Mutating a nanobody against a bacterial UPF0033 domain

A phenylalanine on a helical face was the landmark of this binding site, where it lay among a proline, a valine, a leucine and two lysines. The target was a bacterial UPF0033 domain-containing protein, possibly represented here by just one domain, and the binder was a nanobody of 116 residues. All structures and binding effects below were computed rather than measured, and they may be mistaken.

Target sequence: MKVDRELDLRGEVCPFTFVKSKLIIEQMNIGEVLKVILDYYPSVENVPKSMKEEYQEVLAVKQIGENLWEVYIRKAR

Starting nanobody sequence: QVQLQESGGGLVQAGGSLRLSCAASGNTSSIGYMGWYRQAPGKEREFVAGIFGGSTYYADSVKGRFTISRDNAKNTVYLQMNSLKPEDTAVYYCAAVPRGEVKEYWGQGTQVTVSS

The predicted pose of the binder on its target:
Amino acid sequence: MKVDRELDLRGEVCPFTFVKSKLIIEQMNIGEVLKVILDYYPSVENVPKSMKEEYQEVLAVKQIGENLWEVYIRKAR
Amino acid sequence: QVQLQESGGGLVQAGGSLRLSCAASGNTSSIGYMGWYRQAPGKEREFVAGIFGGSTYYADSVKGRFTISRDNAKNTVYLQMNSLKPEDTAVYYCAAVPRGEVKEYWGQGTQVTVSS
Repeated sequence: MKVDRELDLRGEVCPFTFVKSKLIIEQMNIGEVLKVILDYYPSVENVPKSMKEEYQEVLAVKQIGENLWEVYIRKAR
Repeated sequence: QVQLQESGGGLVQAGGSLRLSCAASGNTSSIGYMGWYRQAPGKEREFVAGIFGGSTYYADSVKGRFTISRDNAKNTVYLQMNSLKPEDTAVYYCAAVPRGEVKEYWGQGTQVTVSS
């Protein structure tokens, strides 16, 4: 999957996880893909939910290890 | 490059009210998120309230009692704390995250003490 920007949020908890994700995706161009790396389980639900509320496209939520996830978001608006 | 200064803390009786202020200075034109956190002795810092993009967010423990607001002209965020309880006793910290950065900036904190 093409990734235009990576945001490593390991060690972060809510609300910084979705706040920082929103602030970064605001700077991206429509069609670009943001990868967010998370190690805090509540953010795995909250970051995609927050992006959908902003009308962005959540492409994937992947667990890649114990307490380690990647979330892929395409800027749609 | 952003400096935050909290004020408005103090001693108050249970059931009382306080209003905290956090003034931002430095490169303030791009601040996107501002929020309040608190830390009681021996506990981890916890989220209290935040404001971002016209939306407000609250911890469950303070919903209905605390209100966050922001004056963009003054680069200042406020926390109106009503119906205070002894459990609200903590050092309250202001945080800010500028647009285009992933780093948060913190104030030095202001003590709130709620006596029963």

Residues are numbered sequentially along each chain, not by an antibody scheme. In the starting model, the target's phenylalanine, F16, was surrounded by the nanobody's Y33 in CDR1, V97 and E104 in CDR3, and Y37 and W106 in the framework. The nanobody's Y37 and F47 met target P15, while CDR2 lay against target F18, V19, K22 and L23. Each round mutated the best design so far, called the current lead, and was compared with it.

Round 1. With F52→R in CDR2, the nanobody's predicted affinity fell sharply. Its F52 had rested against target V19, K22 and L23, but the arginine variant could not be placed on the target with confidence. A likely explanation was that a positive charge suited neither the two hydrophobic side chains nor the neighbouring lysine. The starting design remained the current lead.

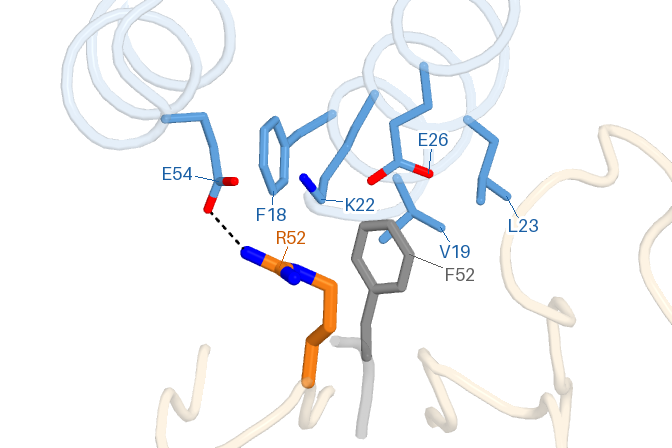
F52→R near target V19, K22, L23 and E26, with the old side chain in gray, the new one in orange and target residues in blue. The close-ups each come from a single predicted structure, whose polar contacts are dashed; the text follows the consensus of the predictions, so the two can differ.

Round 2. All told, the variant combining F52→I in CDR2 with V97→I in CDR3 was predicted to bind more strongly. The nanobody's I52 kept the contacts with target V19 and K22 but lost that with L23. Its I97, one carbon larger than valine, retained target F16 and L23 and also reached K20, whose long hydrocarbon stem offers a surface for packing. Elsewhere, the nanobody's R99 drew away from target L23. Both isoleucines plausibly fitted this nonpolar surface well, although the round could not divide the credit. The double mutant became the current lead.

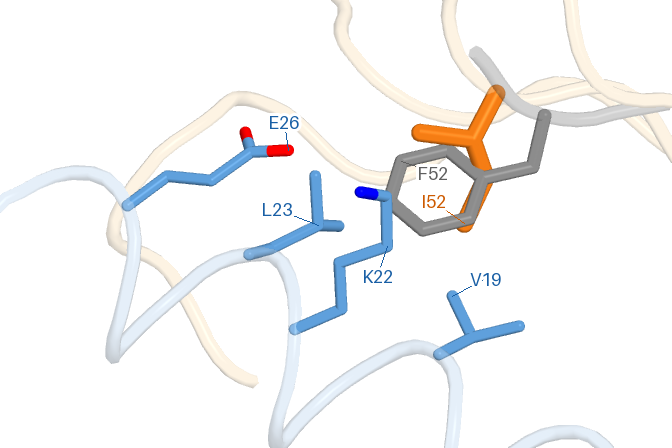
F52→I beside target V19, K22, L23 and E26.

Round 3. Here Y33→R in CDR1 lowered predicted binding greatly. The nanobody's tyrosine had lain against target F16 and V19, and no reliable complex emerged once it was replaced. Arginine probably made a poor substitute because it exchanged a broad aromatic surface for a flexible, charged side chain that prefers water. The mutation was dropped.

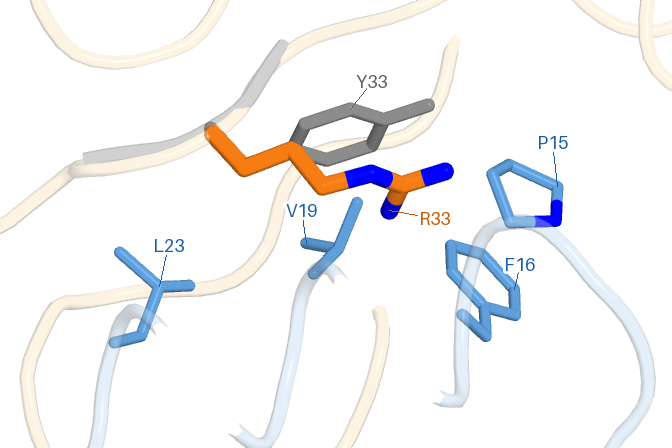
Y33→R overlaid on the earlier design's pose, with target P15, F16, V19 and L23.

Round 4. When R99→N was introduced in CDR3, the prediction was for roughly steady binding. In the current lead, the nanobody's R99 only grazed target L23 and Q27, and asparagine did the same. Shortening the side chain and removing its charge made little difference, which suggested that this position contributed little. The current lead kept R99.

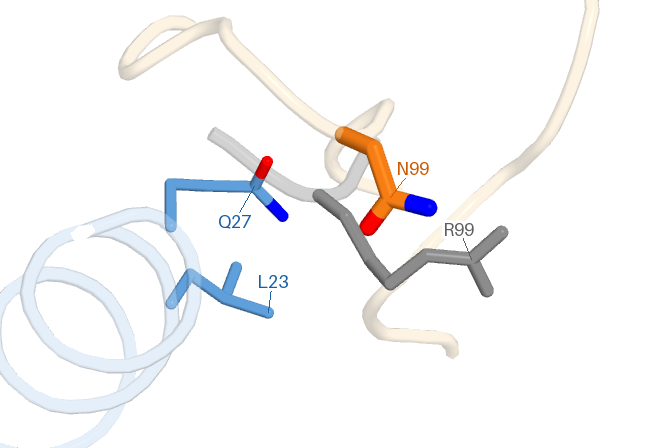
R99→N beside target L23 and Q27.

Round 5. The variant carrying I52→R in CDR2 and E104→H in CDR3 appeared in the model to be a much weaker binder, with no dependable position on the target. The nanobody's I52 had contacted target V19 and K22. Its E104 had lain against target F16 and formed a salt bridge with K20, which a mostly neutral histidine would be unlikely to preserve. Arginine at 52 had already fared badly alone, so the histidine's share of the loss was unknown. Neither mutation was kept.

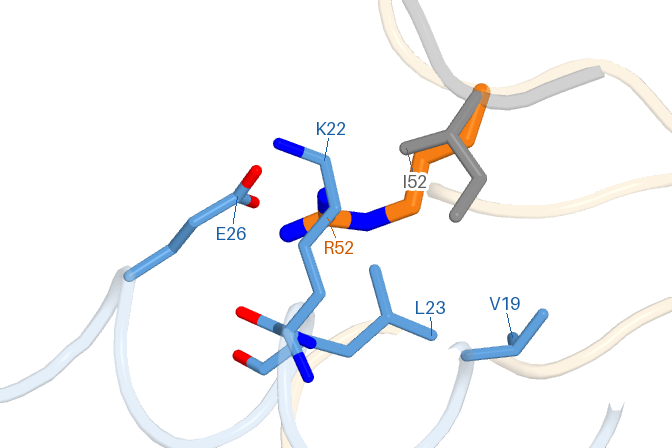
I52→R overlaid on the earlier design's pose, with target V19, K22, L23 and E26.

Round 6. For I52→R together with V102→I in CDR3, the predicted outcome was a large loss of affinity. Again the binding arrangement was uncertain. The nanobody's V102 had touched L7, on a strand of the target, and made a backbone hydrogen bond to target K20. Isoleucine could in principle make the same bond, so the charge introduced beside target V19 and K22 was the likelier culprit, but V102→I was not tested separately. The current lead stood.

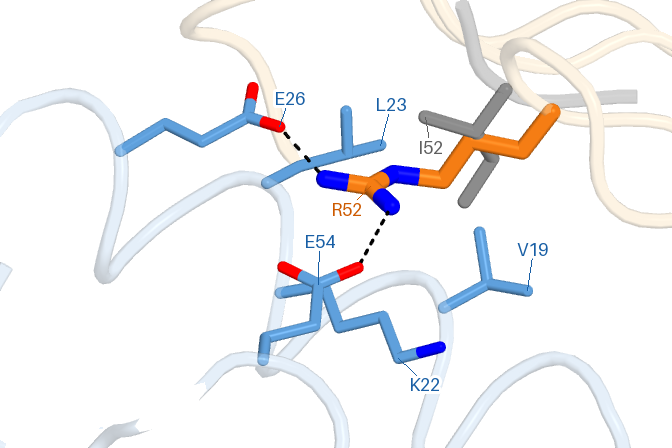
I52→R with target V19, K22, L23, E26 and E54.

Round 7. Once the nanobody carried E104→M, its predicted affinity dropped steeply, and the complex could no longer be modelled with confidence. The glutamate had occupied a mixed environment, close to the like charge of target E12 but touching F16 and paired with K20. Methionine would remove the repulsion and could still offer a nonpolar surface, yet it could not form a salt bridge. The result suggested that pairing with target K20 outweighed the cost of lying near E12. E104 was retained.

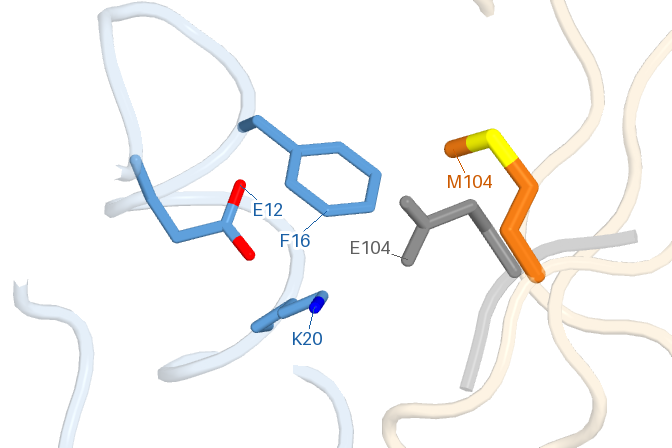
E104→M among target E12, F16 and K20.

Round 8. Overall, the Y57→N variant, altered in CDR2, was computed to bind more strongly. The nanobody's tyrosine had leaned on target F18, whereas the smaller, polar asparagine made no consistent contact with the target. Meanwhile, the nanobody's I52 regained its contact with target L23. Removing the ring may have let CDR2 settle more favourably, though the contacts alone did not establish this. N57 joined the two isoleucines in the current lead.

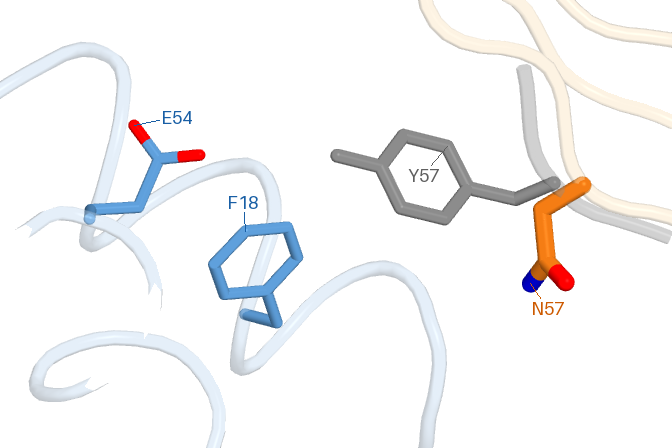
Y57→N with target F18 and E54.

Round 9. In this round I97→S in CDR3 reduced predicted binding severely. The nanobody's isoleucine had filled the space between target F16, K20 and L23, and the serine variant had no well-supported placement. Serine is short and polar, so it probably left a gap and set a hydroxyl group among hydrocarbon surfaces. I97 stayed.

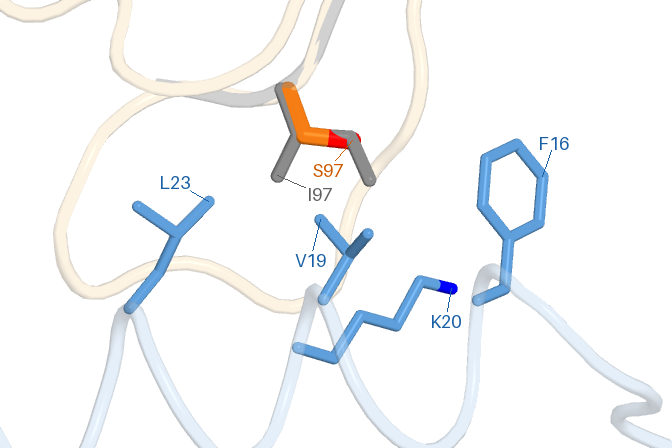
I97→S overlaid on the earlier design's pose, with target F16, V19, K20 and L23.

Round 10. Introducing Y33→K in CDR1 and E104→Y in CDR3 gave much looser predicted binding and no trustworthy model of the complex. The first mutation took the nanobody's aromatic ring away from target F16 and V19. The second supplied a ring near F16 but removed the acidic partner of target K20. Both positions had been sensitive to single mutations, so either change could have been responsible. Both were discarded.

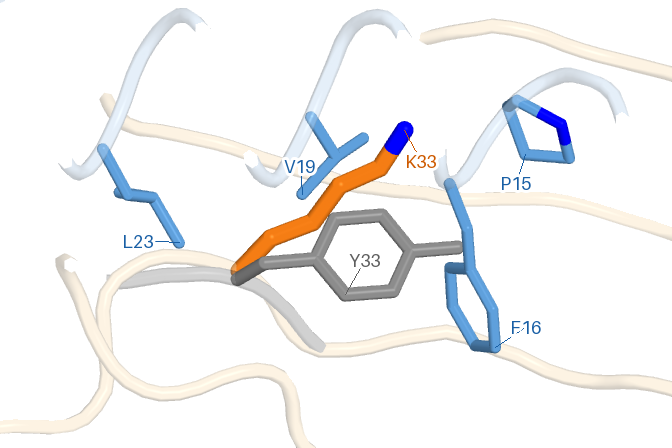
Y33→K overlaid on the earlier design's pose, with target P15, F16, V19 and L23.

Round 11. The variant with I52→W in CDR2 and R99→A in CDR3 was, by prediction, a far weaker binder, and its position on the target was unresolved. In the model of the current lead, the nanobody's I52 lay against target K22 and L23, while R99 now formed a salt bridge with target E26. Alanine could not keep that bridge, and tryptophan demanded much more room than isoleucine. The pair left these effects entangled, and neither mutation was carried forward.

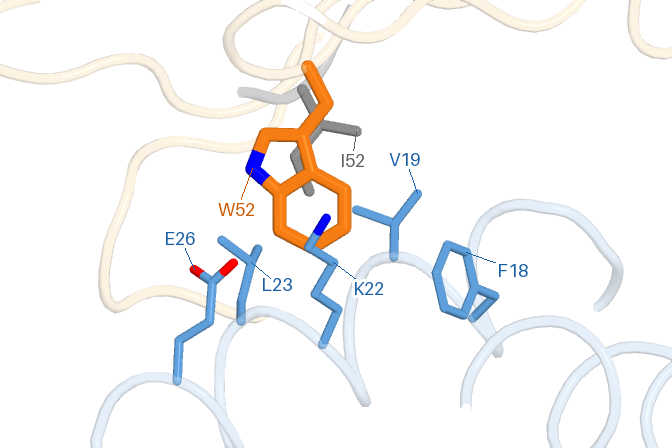
I52→W with target F18, V19, K22, L23 and E26.

Round 12. For I52→W alone, the prediction was a large loss of affinity. This time the contacts could be read: the nanobody's tryptophan touched target V19 and K22, whereas isoleucine had touched K22 and L23. The double ring was probably too bulky to sit well here, despite being hydrophobic. Tryptophan was thus sufficient for a loss like that of round 11, leaving the effect of R99→A unknown. The current lead was unchanged.

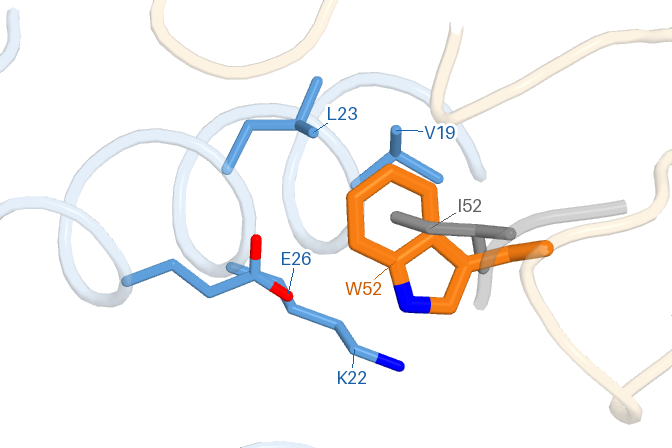
I52→W beside target V19, K22, L23 and E26.

Round 13. With I52→F, which restored the original residue, predicted affinity fell. The nanobody's phenylalanine reached target V19 as well as K22 and L23, so lost contacts did not explain the decline. Fit seemed to matter more than reach, since the compact isoleucine did best, phenylalanine worse and tryptophan much worse. This single mutation showed that I52 was preferred in its own right, at least in this background, and it was kept.

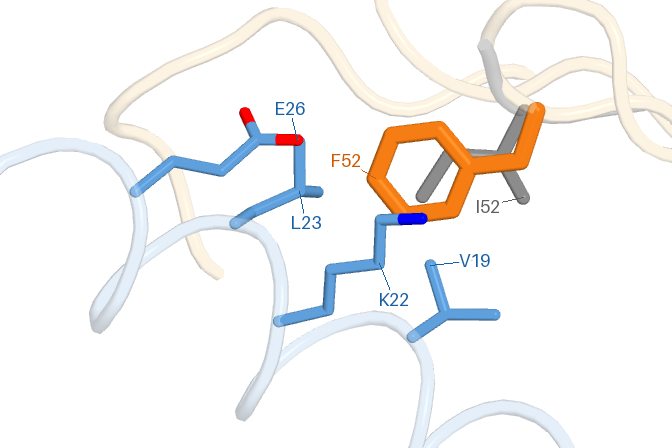
I52→F beside target V19, K22, L23 and E26.

Round 14. Taken together, P98→Q and V102→W in CDR3 yielded a variant predicted to bind far more weakly, without a convincing placement. The nanobody's P98 had only brushed target L23, while V102 had nestled against target L7 and I24 and hydrogen-bonded through its backbone to K20. Tryptophan may have crowded that spot, or glutamine may have altered the loop's shape. The two possibilities could not be separated, and both mutations were set aside.

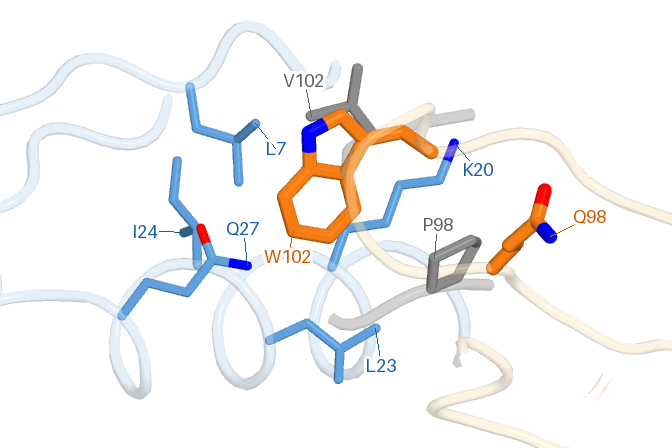
V102→W and P98→Q with target L7, K20, L23, I24 and Q27.

Round 15. Here Y33→I in CDR1 cut predicted binding heavily and left the complex uncertain. Unlike arginine and lysine, isoleucine brought no charge to target F16 and V19, yet it also fared poorly. Hydrophobicity alone therefore seemed insufficient, and the size and flat shape of the nanobody's tyrosine probably mattered. Y33 remained.

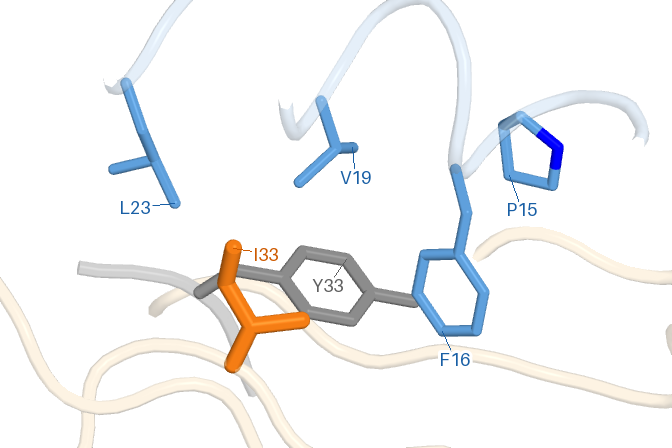
Y33→I overlaid on the earlier design's pose, with target P15, F16, V19 and L23.

Round 16. When I52→W in CDR2 was combined with I97→V in CDR3, the calculation pointed to much looser binding and gave no reliable arrangement. The nanobody's I52 had met target K22 and L23, and I97 had met F16, K20 and L23. Valine might have given up the K20 contact gained in round 2, but tryptophan at 52 was already very costly alone, so the valine could not be judged. Both isoleucines were retained.

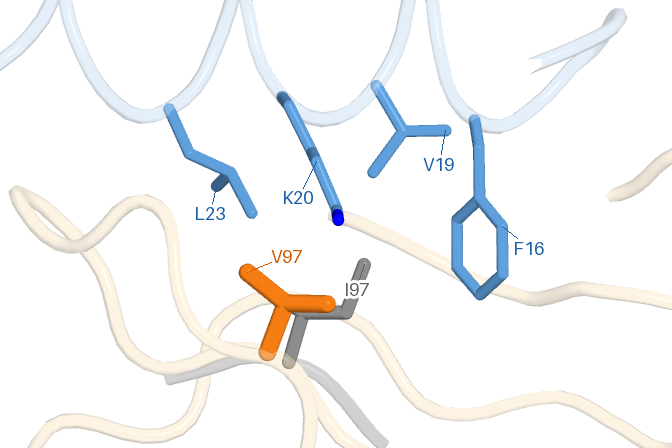
I97→V with target F16, V19, K20 and L23.

Round 17. The P98→Y variant, altered in CDR3, emerged from the model as a much stronger binder. Like the proline, the nanobody's new tyrosine made only glancing contact with target L23, so direct packing did not explain the gain. The differences lay elsewhere: the nanobody's I52 picked up target V19, and both V102 and E104 came to rest against target K20, although V102 lost L7. Proline restricts the backbone, and exchanging it for tyrosine may have let the loop adopt a better shape. Proline removal could not be assumed to suffice, since glutamine had been tried only in the poorly performing pair of round 14. This variant became the current lead.

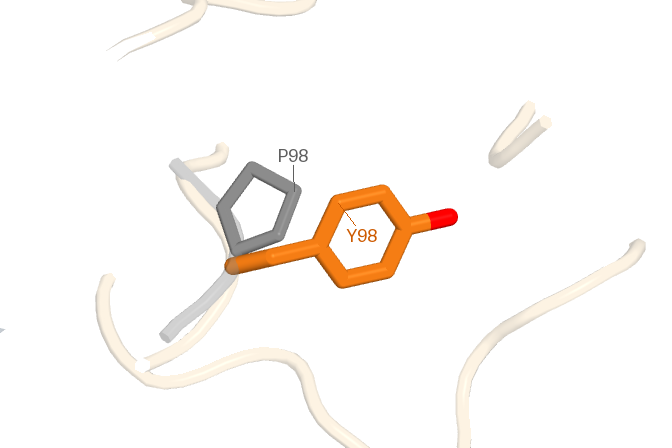
P98→Y, with no target residue near enough to be drawn.

The best design overall was that of round 17, carrying F52→I, Y57→N, V97→I and P98→Y. It was predicted to bind far better than the starting nanobody, and its interface was modelled with confidence.

Final nanobody sequence: QVQLQESGGGLVQAGGSLRLSCAASGNTSSIGYMGWYRQAPGKEREFVAGIIGGSTNYADSVKGRFTISRDNAKNTVYLQMNSLKPEDTAVYYCAAIYRGEVKEYWGQGTQVTVSS

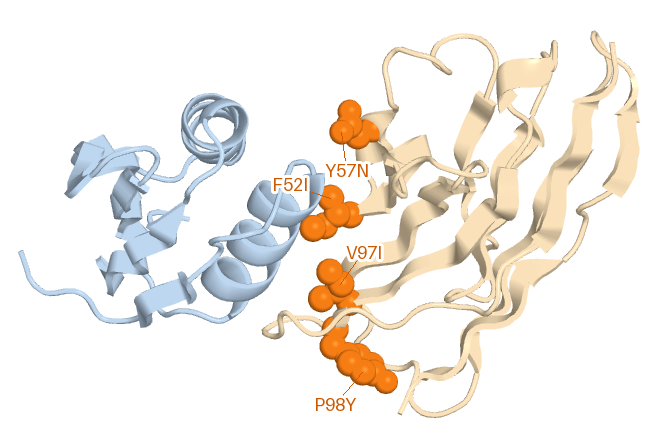
The whole final complex, with the target in pale blue, the nanobody in pale orange and the side chains that differ from the start as orange spheres.

The predictions favoured a binder that covered the target's hydrophobic helical face and engaged K20. In the final model, the nanobody's aromatic Y33 lay over target F16 and V19, supported by the unmutated framework residues Y37 and W106 on F16 and F47 on P15. Medium-sized, branched hydrophobic side chains suited nanobody positions 52, against target V19, K22 and L23, and 97, against F16, K20 and L23. Position 104 appeared to need a negative charge for target K20, despite the nearby E12. Backbone hydrogen bonds from the nanobody's V102 to target K20 and from G100 to target L23 completed the CDR3 contacts.

At the margins, the predictions favoured asparagine over tyrosine at nanobody position 57 and tyrosine over proline at 98, while 99 tolerated asparagine. They argued against a positive charge or an aromatic ring at 52, a charged or aliphatic replacement for the tyrosine at 33, a small polar residue at 97, and loss of the acid at 104.